The target, a type II toxin-antitoxin system RelE/ParE family toxin from Fastidiosibacteraceae: MRNYKIKKFASESKHISDADLKETLNYFASLDDLGKQRYSLGGSLYKLKVATDNKGKSGSSRTIIVFSDGVVCYWVHCFKKNEKENFTKRELVDFKKLSSILLSLSDSDVQTLIADKKLFEVI

The starting design, a minibinder of 67 residues: MKYSAVYLIAMDVLTALGPKYMRIGGKPTAQQRKIALDAADLLRDFAEEYGSKEAEDLADKYEKRLQ

A model of the two together, with the target as the first chain:
Amino acid sequence: MRNYKIKKFASESKHISDADLKETLNYFASLDDLGKQRYSLGGSLYKLKVATDNKGKSGSSRTIIVFSDGVVCYWVHCFKKNEKENFTKRELVDFKKLSSILLSLSDSDVQTLIADKKLFEVI
Amino acid sequence: MKYSAVYLIAMDVLTALGPKYMRIGGKPTAQQRKIALDAADLLRDFAEEYGSKEAEDLADKYEKRLQ
């Protein structure tokens, strides 16, 4: 499954290693449909908690992903627990529009975004 | 006042991909056109909500050239 982080997510998530992102995604992807649905924001959007251990100071970050099972994950937004707990209906509509755009990108489009440093592969 | 991450990503999509979709001598595919116009729609929503001239101008540019 292809795994990317958007430029803004990369700047928001400097405290999160790619290994922690992959571990969270692997756990989430292993859930059955009912298990995944518990994290759903509607559409292909999910809200996940990513656990981190930064020099003995454990914590978690809230993340928004666009996810198509077996195909691709885009990490779109990262925020702290107390920064933004809930999205408005308008914000969710906008995130759903974004998810449609991201899931429509061709492989060539993805490579263009990577070359222009707008998208980064999670390794 | 606060910019949504969605609008910043929509701007990145248009600035990186828009020139590719409007290349001289070719037509964008239906999917490329949809991607660019959907991103422009997000920027127009942002401009209406927050009064952003930059977002409005970028949306206008792609709507005029790809409609």
């Amino acid at each position: 499954m292809r795994n990317y982080k958007i430029k803004k997510f990369a700047s928001e998530s400097k405290h999160i290693s790619d290994a922690d992102l992959k571990e969270t995604l692997n756990y989430f992807a292993s859930l059955d449909d009912l298990g995944k649905q518990r994290y759903s924001l509607g559409g292909s959007l999910y809200k996940l908690k990513v656990a981190t251990d930064n020099k003995g100071k454990s914590g978690s970050s809230r993340t928004i992903i666009v996810f198509s099972d077996g195909v691709v994950c885009y990490w779109v937004h990262c925020f702290k627990k107390n920064e933004k707990e809930n999205f408005t209906k308008r914000e969710l509509v906008d995130f759903k529009k974004l998810s449609s755009i991201l899931l429509s990108l061709s492989d060539s489009d993805v490579q263009t975004l990577i070359a222009d440093k707008k998208l980064f592969e999670v390794i | 006042m606060k910019y949504s991450a969605v609008y910043l990503i929509a701007m990145d999509v248009l600035t990186a991909l828009g020139p590719k979709y409007m290349r001289i001598g070719g037509k964008p595919t239906a999917q490329q056109r949809k991607i660019a116009l959907d991103a422009a729609d997000l920027l127009r929503d942002f401009a209406e909500e927050y009064g952003s001239k930059e977002a409005e101008d970028l949306a206008d540019k792609y709507e005029k050239r790809l409609q």

The site on the target centered on a nonpolar strip formed by Phe95, Leu98, Ile101 and Leu105. Arg90, Asp94 and Lys97 lay toward one end, Asp109, Asp116 and Lys118 toward the other, and Lys8 along the flank. The binder met this surface with two helices. The first presented Val6, Ile9 and Leu17, and the second Ile35, Leu42 and several aspartates.

All structures and outcomes here were computed rather than measured, so every effect on binding is a prediction. Each trial added mutations to the parent, the best design up to that point, and was compared with it.

Trial 1 introduced Ala16Glu, which was predicted to be tolerated, with no real change in rank. On the binder's first helix, alanine had rested against target Asp116. The longer glutamate also reached Leu113 and Lys118 of the target, but brought its negative charge close to Asp116. The added packing and the repulsion may have canceled out. The parent was kept.

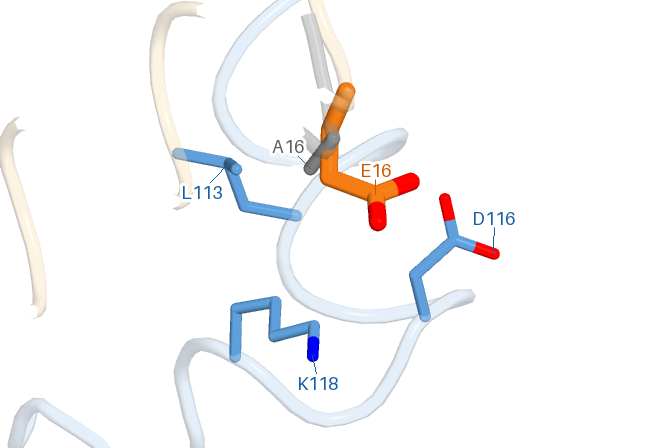
Ala16Glu, with the old side chain in gray, the new one in orange, and target Leu113, Asp116 and Lys118 in blue. Only one of the repeated predictions is pictured each time, with dashes for its possible hydrogen bonds; the text follows the consensus of the predictions, so the two can differ.

In trial 2, Ala5Tyr + Ile35Thr ranked lower than the parent. Tyrosine retained the alanine's contacts with target Lys8 and His77 and extended to Phe95, while binder Leu8 came away from Lys8. On the second helix, threonine formed a hydrogen bond to target Ser104 but gave up the isoleucine's packing against Ser104 and Leu105. That bond may have been a poor exchange for nonpolar contact, although the bulky tyrosine could also have been responsible.

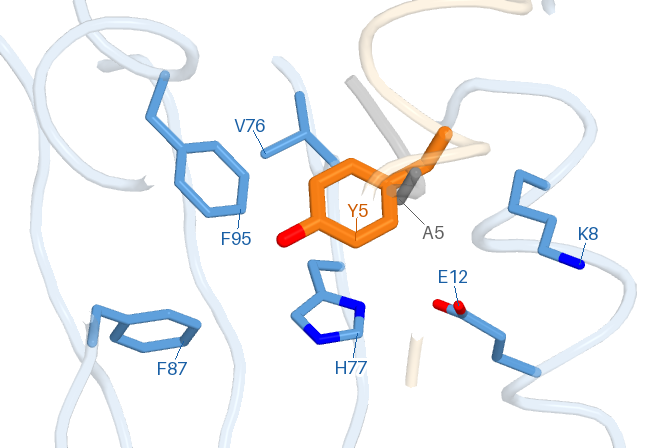
Ala5Tyr among target residues including Lys8, His77 and Phe95.

Leu17Met + Leu42Gly, in trial 3, was predicted to be severely damaging. Binder Leu17 had lain against target Asp109, Thr112 and Leu113, and binder Leu42 against Asp94 and Lys97. The mutant could not be placed reliably on the target, so its contacts could not be read. Glycine both removes a side chain and tends to destabilize a helix, which made it a plausible cause without excluding the methionine.

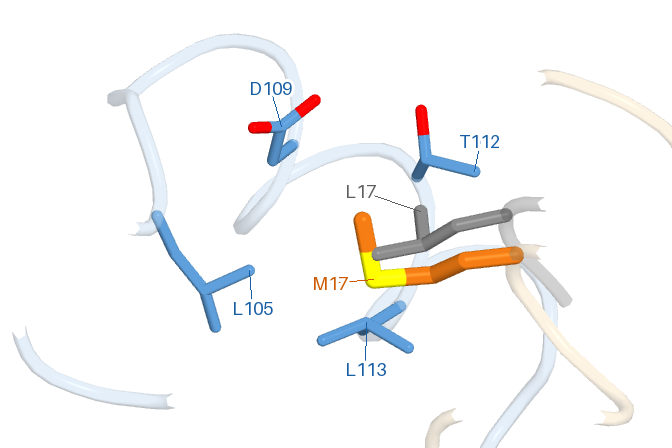
Leu17Met with target Leu105, Asp109, Thr112 and Leu113.

Trial 4 combined Ile35Lys + Leu42Phe, and the design ranked lower. Lysine replaced the isoleucine's packing with a hydrogen bond to the backbone of target Ser104 and a salt bridge to Asp109, while binder Tyr21 lost its own bond to that aspartate. Phenylalanine kept the leucine's contact with target Lys97 but lay against Leu98 and Ile101 instead of Asp94. The new interactions apparently did not repay those that disappeared.

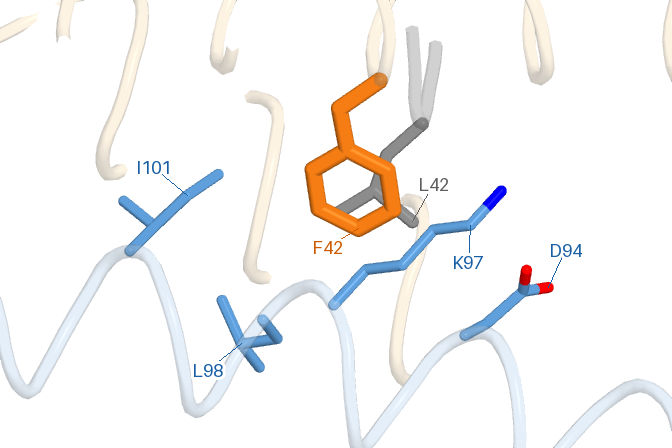
Leu42Phe beside target Asp94, Lys97, Leu98 and Ile101.

The pair in trial 5, Ile35Tyr + Asp45Trp, was predicted to be damaging. Tyrosine touched target Ile101 in place of Ser104 and Leu105. Farther along the second helix, tryptophan packed against target Arg90 and Asp94 and hydrogen-bonded to the latter, ending the aspartate's repulsion with Asp94 but also its salt bridge to Lys97. The bridge from binder Asp12 to target Lys118 was lost too. Two large rings may have been hard to fit without disturbing the rest of the interface.

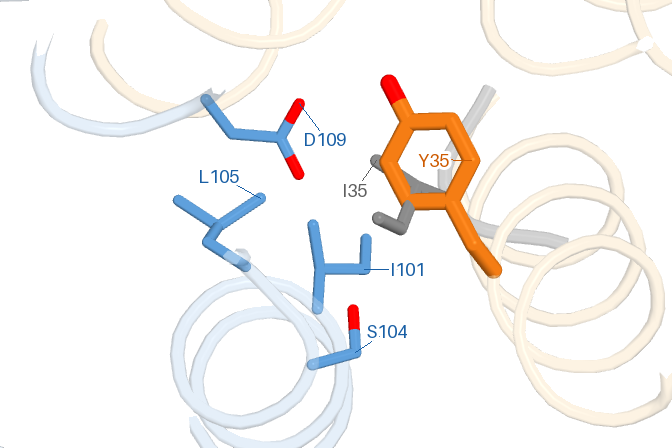
Ile35Tyr with target Ile101, Ser104, Leu105 and Asp109.

Thr15Glu + Ala16Asn left the rank about the same in trial 6, and the parent stayed. Binder Thr15 had only grazed target Lys118, and the glutamate found no lasting partner. Asparagine at position 16 preserved the contact with target Asp116 and added Lys118. Both positions seemed to lie at the rim, where polar side chains can remain in water.

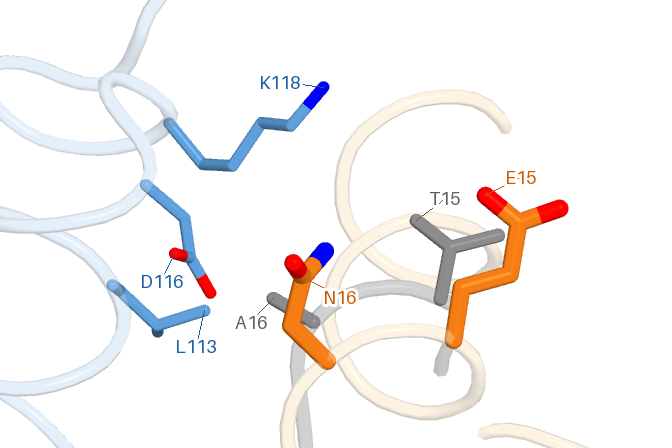
Thr15Glu + Ala16Asn with target Leu113, Asp116 and Lys118.

In trial 7, Leu8Glu + Asp45Ser ranked higher and became the parent. Glutamate lay against target Lys8 as leucine had, now offering a complementary charge, although no salt bridge appeared. Serine only brushed target Arg90. It gave up the aspartate's salt bridge to Lys97 but removed a negative charge from beside Asp94, and binder Asp38 gained contact with Lys97. Better charge matching at either position could explain the gain, since a salt bridge may be worth little when the same side chain repels a neighbor.

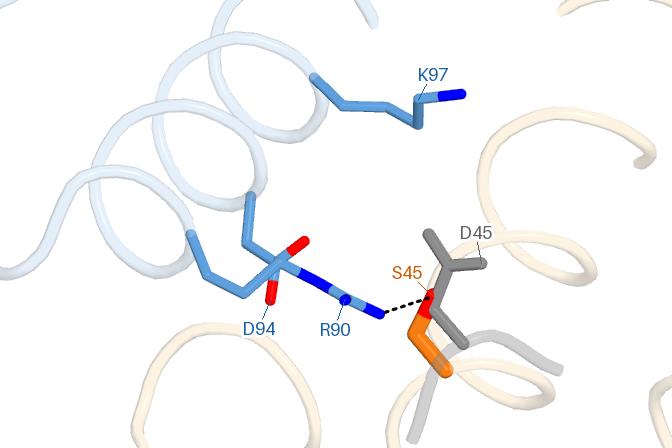
Asp45Ser with target Arg90, Asp94 and Lys97.

Trial 8 brought Ala16Lys + Leu17Ala, which ranked far below the new parent. Lysine turned the marginal contacts of position 16 into a salt bridge with target Asp116. Alanine at position 17 still touched target Asp109 but no longer reached Thr112 or Leu113. Binder Tyr21 also lost its hold on Asp109, and binder Glu8 its contact with Lys8. Because position 16 had accepted other side chains, the shortened leucine was the likelier cause.

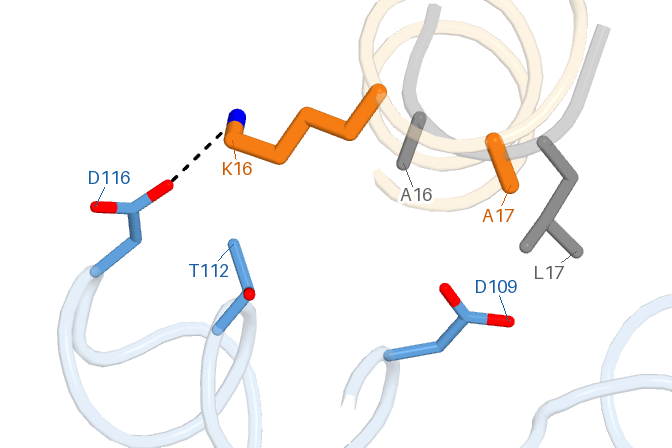
Ala16Lys + Leu17Ala with target Asp109, Thr112 and Asp116, the old binder superimposed on the new pose.

A damaging effect was predicted for Leu17Tyr + Ala39Ile in trial 9. Tyrosine lay against target Leu105 and Asp109, leaving Thr112 and Leu113, while isoleucine packed against target Ile101, which the alanine had scarcely reached. The binder shifted, gaining contacts near the start of its first helix but losing others, including the hydrogen bond from its Tyr21 to target Asp109. Added bulk at either position may have forced a less favorable fit.

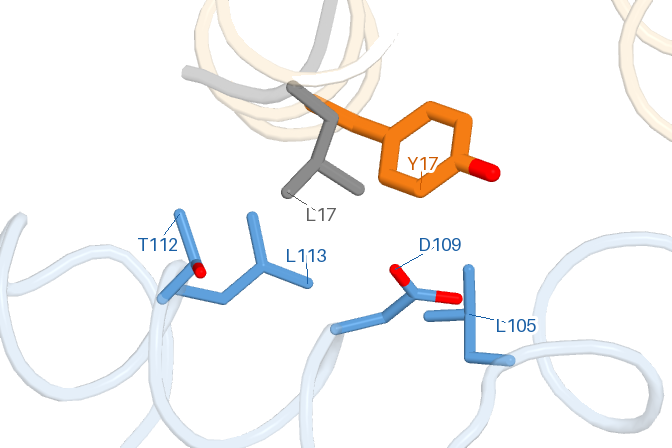
Leu17Tyr beside target Leu105, Asp109, Thr112 and Leu113.

The single mutation of trial 10, Val6Tyr, ranked lower. Valine, early in the first helix, had nestled among target Asp94, Phe95 and Leu98. Tyrosine kept Asp94 and Leu98 and added a hydrogen bond to the aspartate, but lost Phe95. Here the decline could be assigned to one position, and it suggested that a compact nonpolar side chain suited this spot better than a long ring with a polar tip.

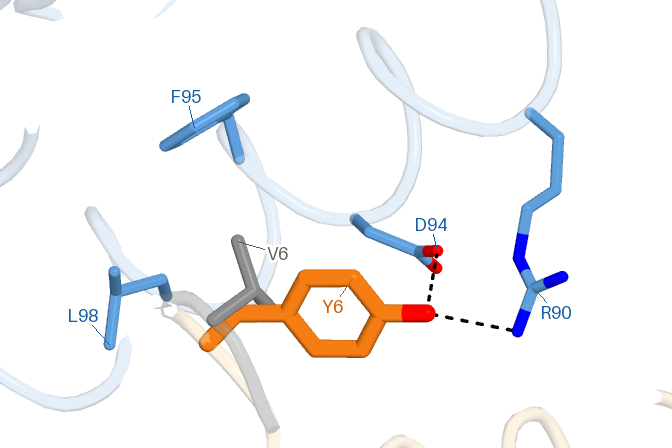
Val6Tyr among target Arg90, Asp94, Phe95 and Leu98.

In trial 11, Val6Lys + Gln31Tyr was predicted to be strongly damaging. Lysine formed a salt bridge with target Asp94 but abandoned both Phe95 and Leu98. On the second helix, Gln31 had hydrogen-bonded to the backbone of target Ser104, whereas tyrosine made no consistent contact. The loss of nonpolar packing at position 6 echoed the previous trial, though the missing backbone bond may have contributed as well.

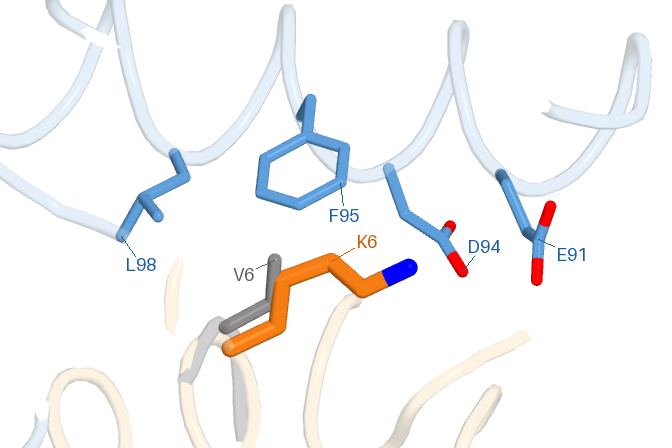
Val6Lys among target Glu91, Asp94, Phe95 and Leu98.

Tyr3Met + Leu42Arg ranked far lower in trial 12. Position 3, in a binder loop, engaged the target with neither side chain. Leu42 had packed against target Asp94, Lys97 and Leu98, but arginine instead paired with Asp109 at the opposite end of the site. So distant a partner implied that the binder had been repositioned, perhaps because a positive charge fitted poorly beside Lys97 and Leu98.

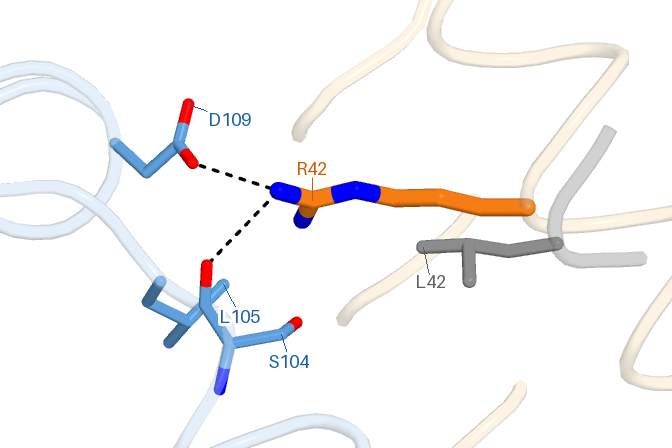
Leu42Arg with target Ser104, Leu105 and Asp109, the old binder superimposed on the new pose.

Trial 13 introduced Pro19Glu, which was predicted to be advantageous and was carried forward. Neither residue had a stable contact with the target, so direct interactions did not explain the gain. The binder did shift: its Ile9 gained target Lys8 and Phe95 and its Ala10 gained Leu98, while its Val13 left Ile101 and its Leu17 left Thr112 and Leu113. Proline cannot donate a backbone hydrogen bond, and replacing it may have let the first helix adopt a more suitable shape.

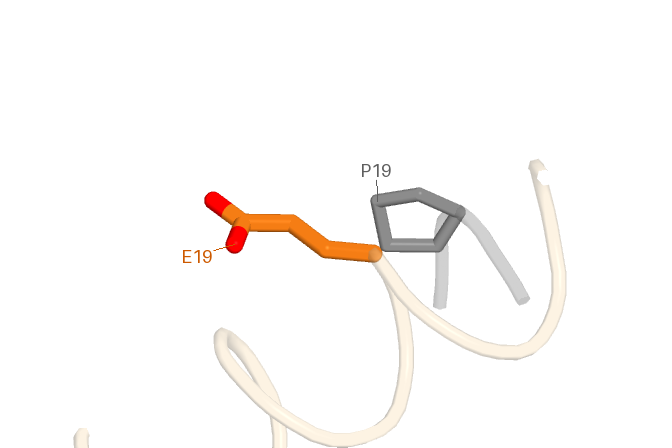
Pro19Glu on the binder, with no target residue near enough to be shown.

Glu49Gln, in trial 14, was predicted to be tolerated but no better, and was not retained. The glutamate, late in the second helix, had formed a salt bridge with target Arg90 while sitting near the like charge of Asp94. Glutamine still lay against Arg90 and hydrogen-bonded to Asp94, as did binder Ser45. The lost attraction seemed to balance the relieved repulsion and the new bonds.

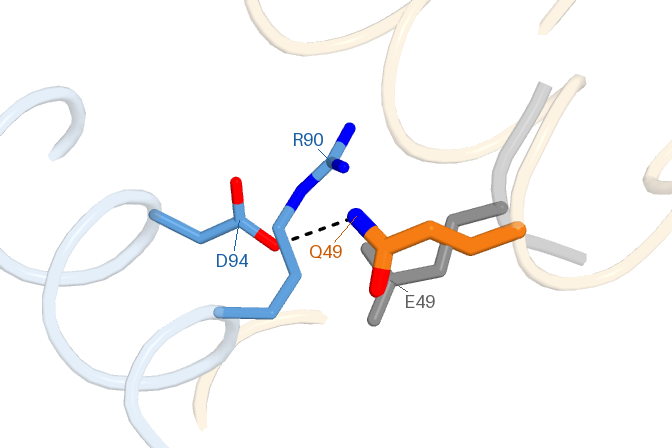
Glu49Gln beside target Arg90 and Asp94.

With Ile35Met + Glu49Ala, trial 15 ranked below the parent. Methionine contacted target Ile101 instead of Ser104 and Leu105, much as tyrosine had. Alanine still touched target Arg90, and binder Glu48 took over the salt bridge, but binder Ala10 lost target Leu98. Since removing the charge at position 49 had been neutral, suspicion fell more on the methionine, although the alanine's small size might also have mattered.

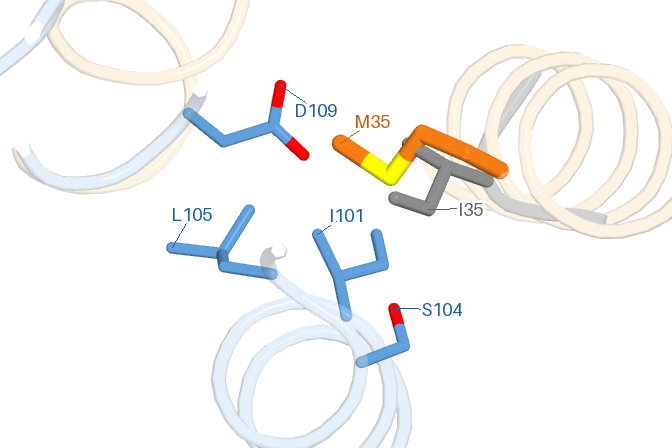
Ile35Met with target Ile101, Ser104, Leu105 and Asp109.

In trial 16, Lys20Val + Ile35Val ranked higher and replaced the parent. Binder Lys20 had hydrogen-bonded to target Ser108, formed a salt bridge with Asp109 and touched Thr112. Valine gave up the polar interactions and packed against Thr112 and Leu113, the patch that binder Leu17 had vacated in trial 13. At position 35, valine kept target Ser104 but not Leu105. Elsewhere, binder Val6 exchanged target Leu98 for Phe87 and Glu91. Covering Leu113 may have been worth more than the lysine's bonds, which compete with water, but neither mutation was tested alone.

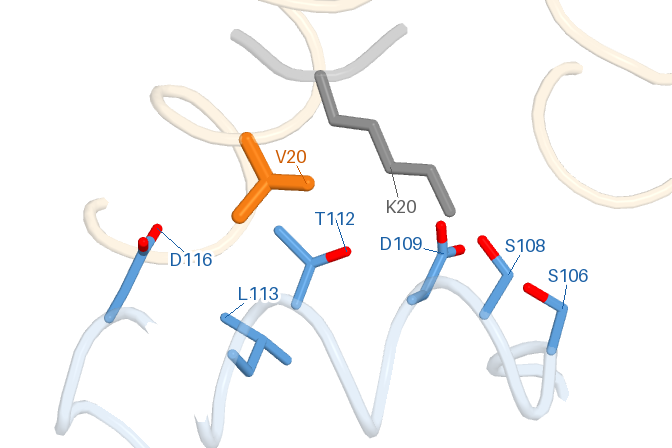
Lys20Val with target residues including Ser108, Asp109, Thr112 and Leu113.

Trial 17, Glu8Met, ranked about level with the parent, which was kept. Methionine lay against target Lys8 just as glutamate and leucine had. Charge at this position therefore appeared to matter little, hinting that Asp45Ser had been the more useful mutation in trial 7.

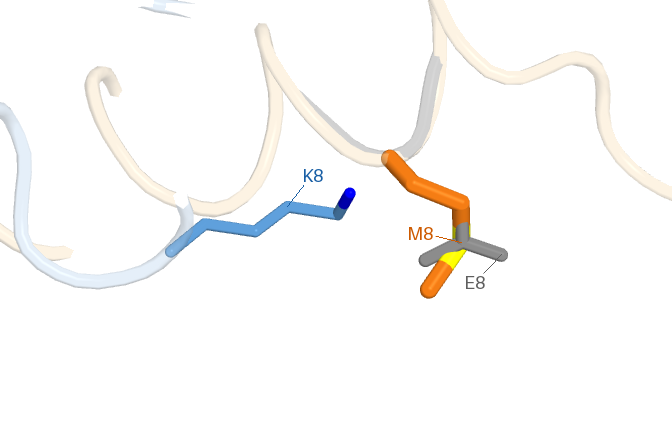
Glu8Met beside target Lys8.

The best design overall came from trial 16 and carried Leu8Glu + Pro19Glu + Lys20Val + Ile35Val + Asp45Ser. It ranked far higher than the starting design, and its interface was predicted with confidence.

Its sequence: MKYSAVYEIAMDVLTALGEVYMRIGGKPTAQQRKVALDAADLLRSFAEEYGSKEAEDLADKYEKRLQ

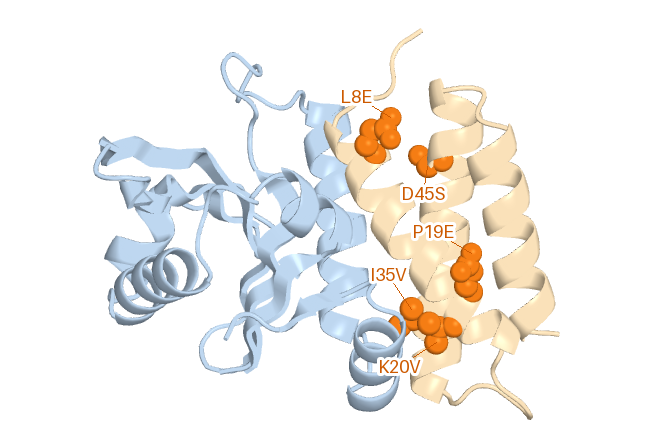
The final complex, with the target in pale blue, the binder in pale orange and the side chains that differ from the start as orange spheres.

Against this target, the predictions favored a core of small and medium aliphatic side chains. Binder Val6, Ile9, Ala10, Val13, Leu14 and Leu17 covered the target's strip from Phe95 to Leu105, with Leu42 alongside on Asp94, Lys97 and Leu98. Position 6 did best with a valine that reached Phe95, positions 17 and 42 with leucine, and position 35 with a branched nonpolar residue, valine or isoleucine, against Ser104. Apart from Val6Tyr, that evidence came from paired mutations. Around the core, binder Tyr21 and Gln32 hydrogen-bonded to target Asp109, and binder Asp12 and Gln31 to the backbones of Lys8 and Ser104. Binder Arg23, Asp41 and Glu49 paired with target Asp116, Lys97 and Arg90, respectively.

The predictions also favored glutamate over proline at binder position 19 and, within pairs, a small neutral residue at 45 near target Asp94 and a valine at 20 against Thr112 and Leu113. Binder positions 8, 15 and 16 accepted some variety. The changes to avoid were aromatic or positively charged residues at 6, 35 and 42, tyrosine at 17, and cutting back the leucine at 17 or 42. Designs that disrupted the packing at these core positions ranked lower even when they gained a hydrogen bond or a salt bridge.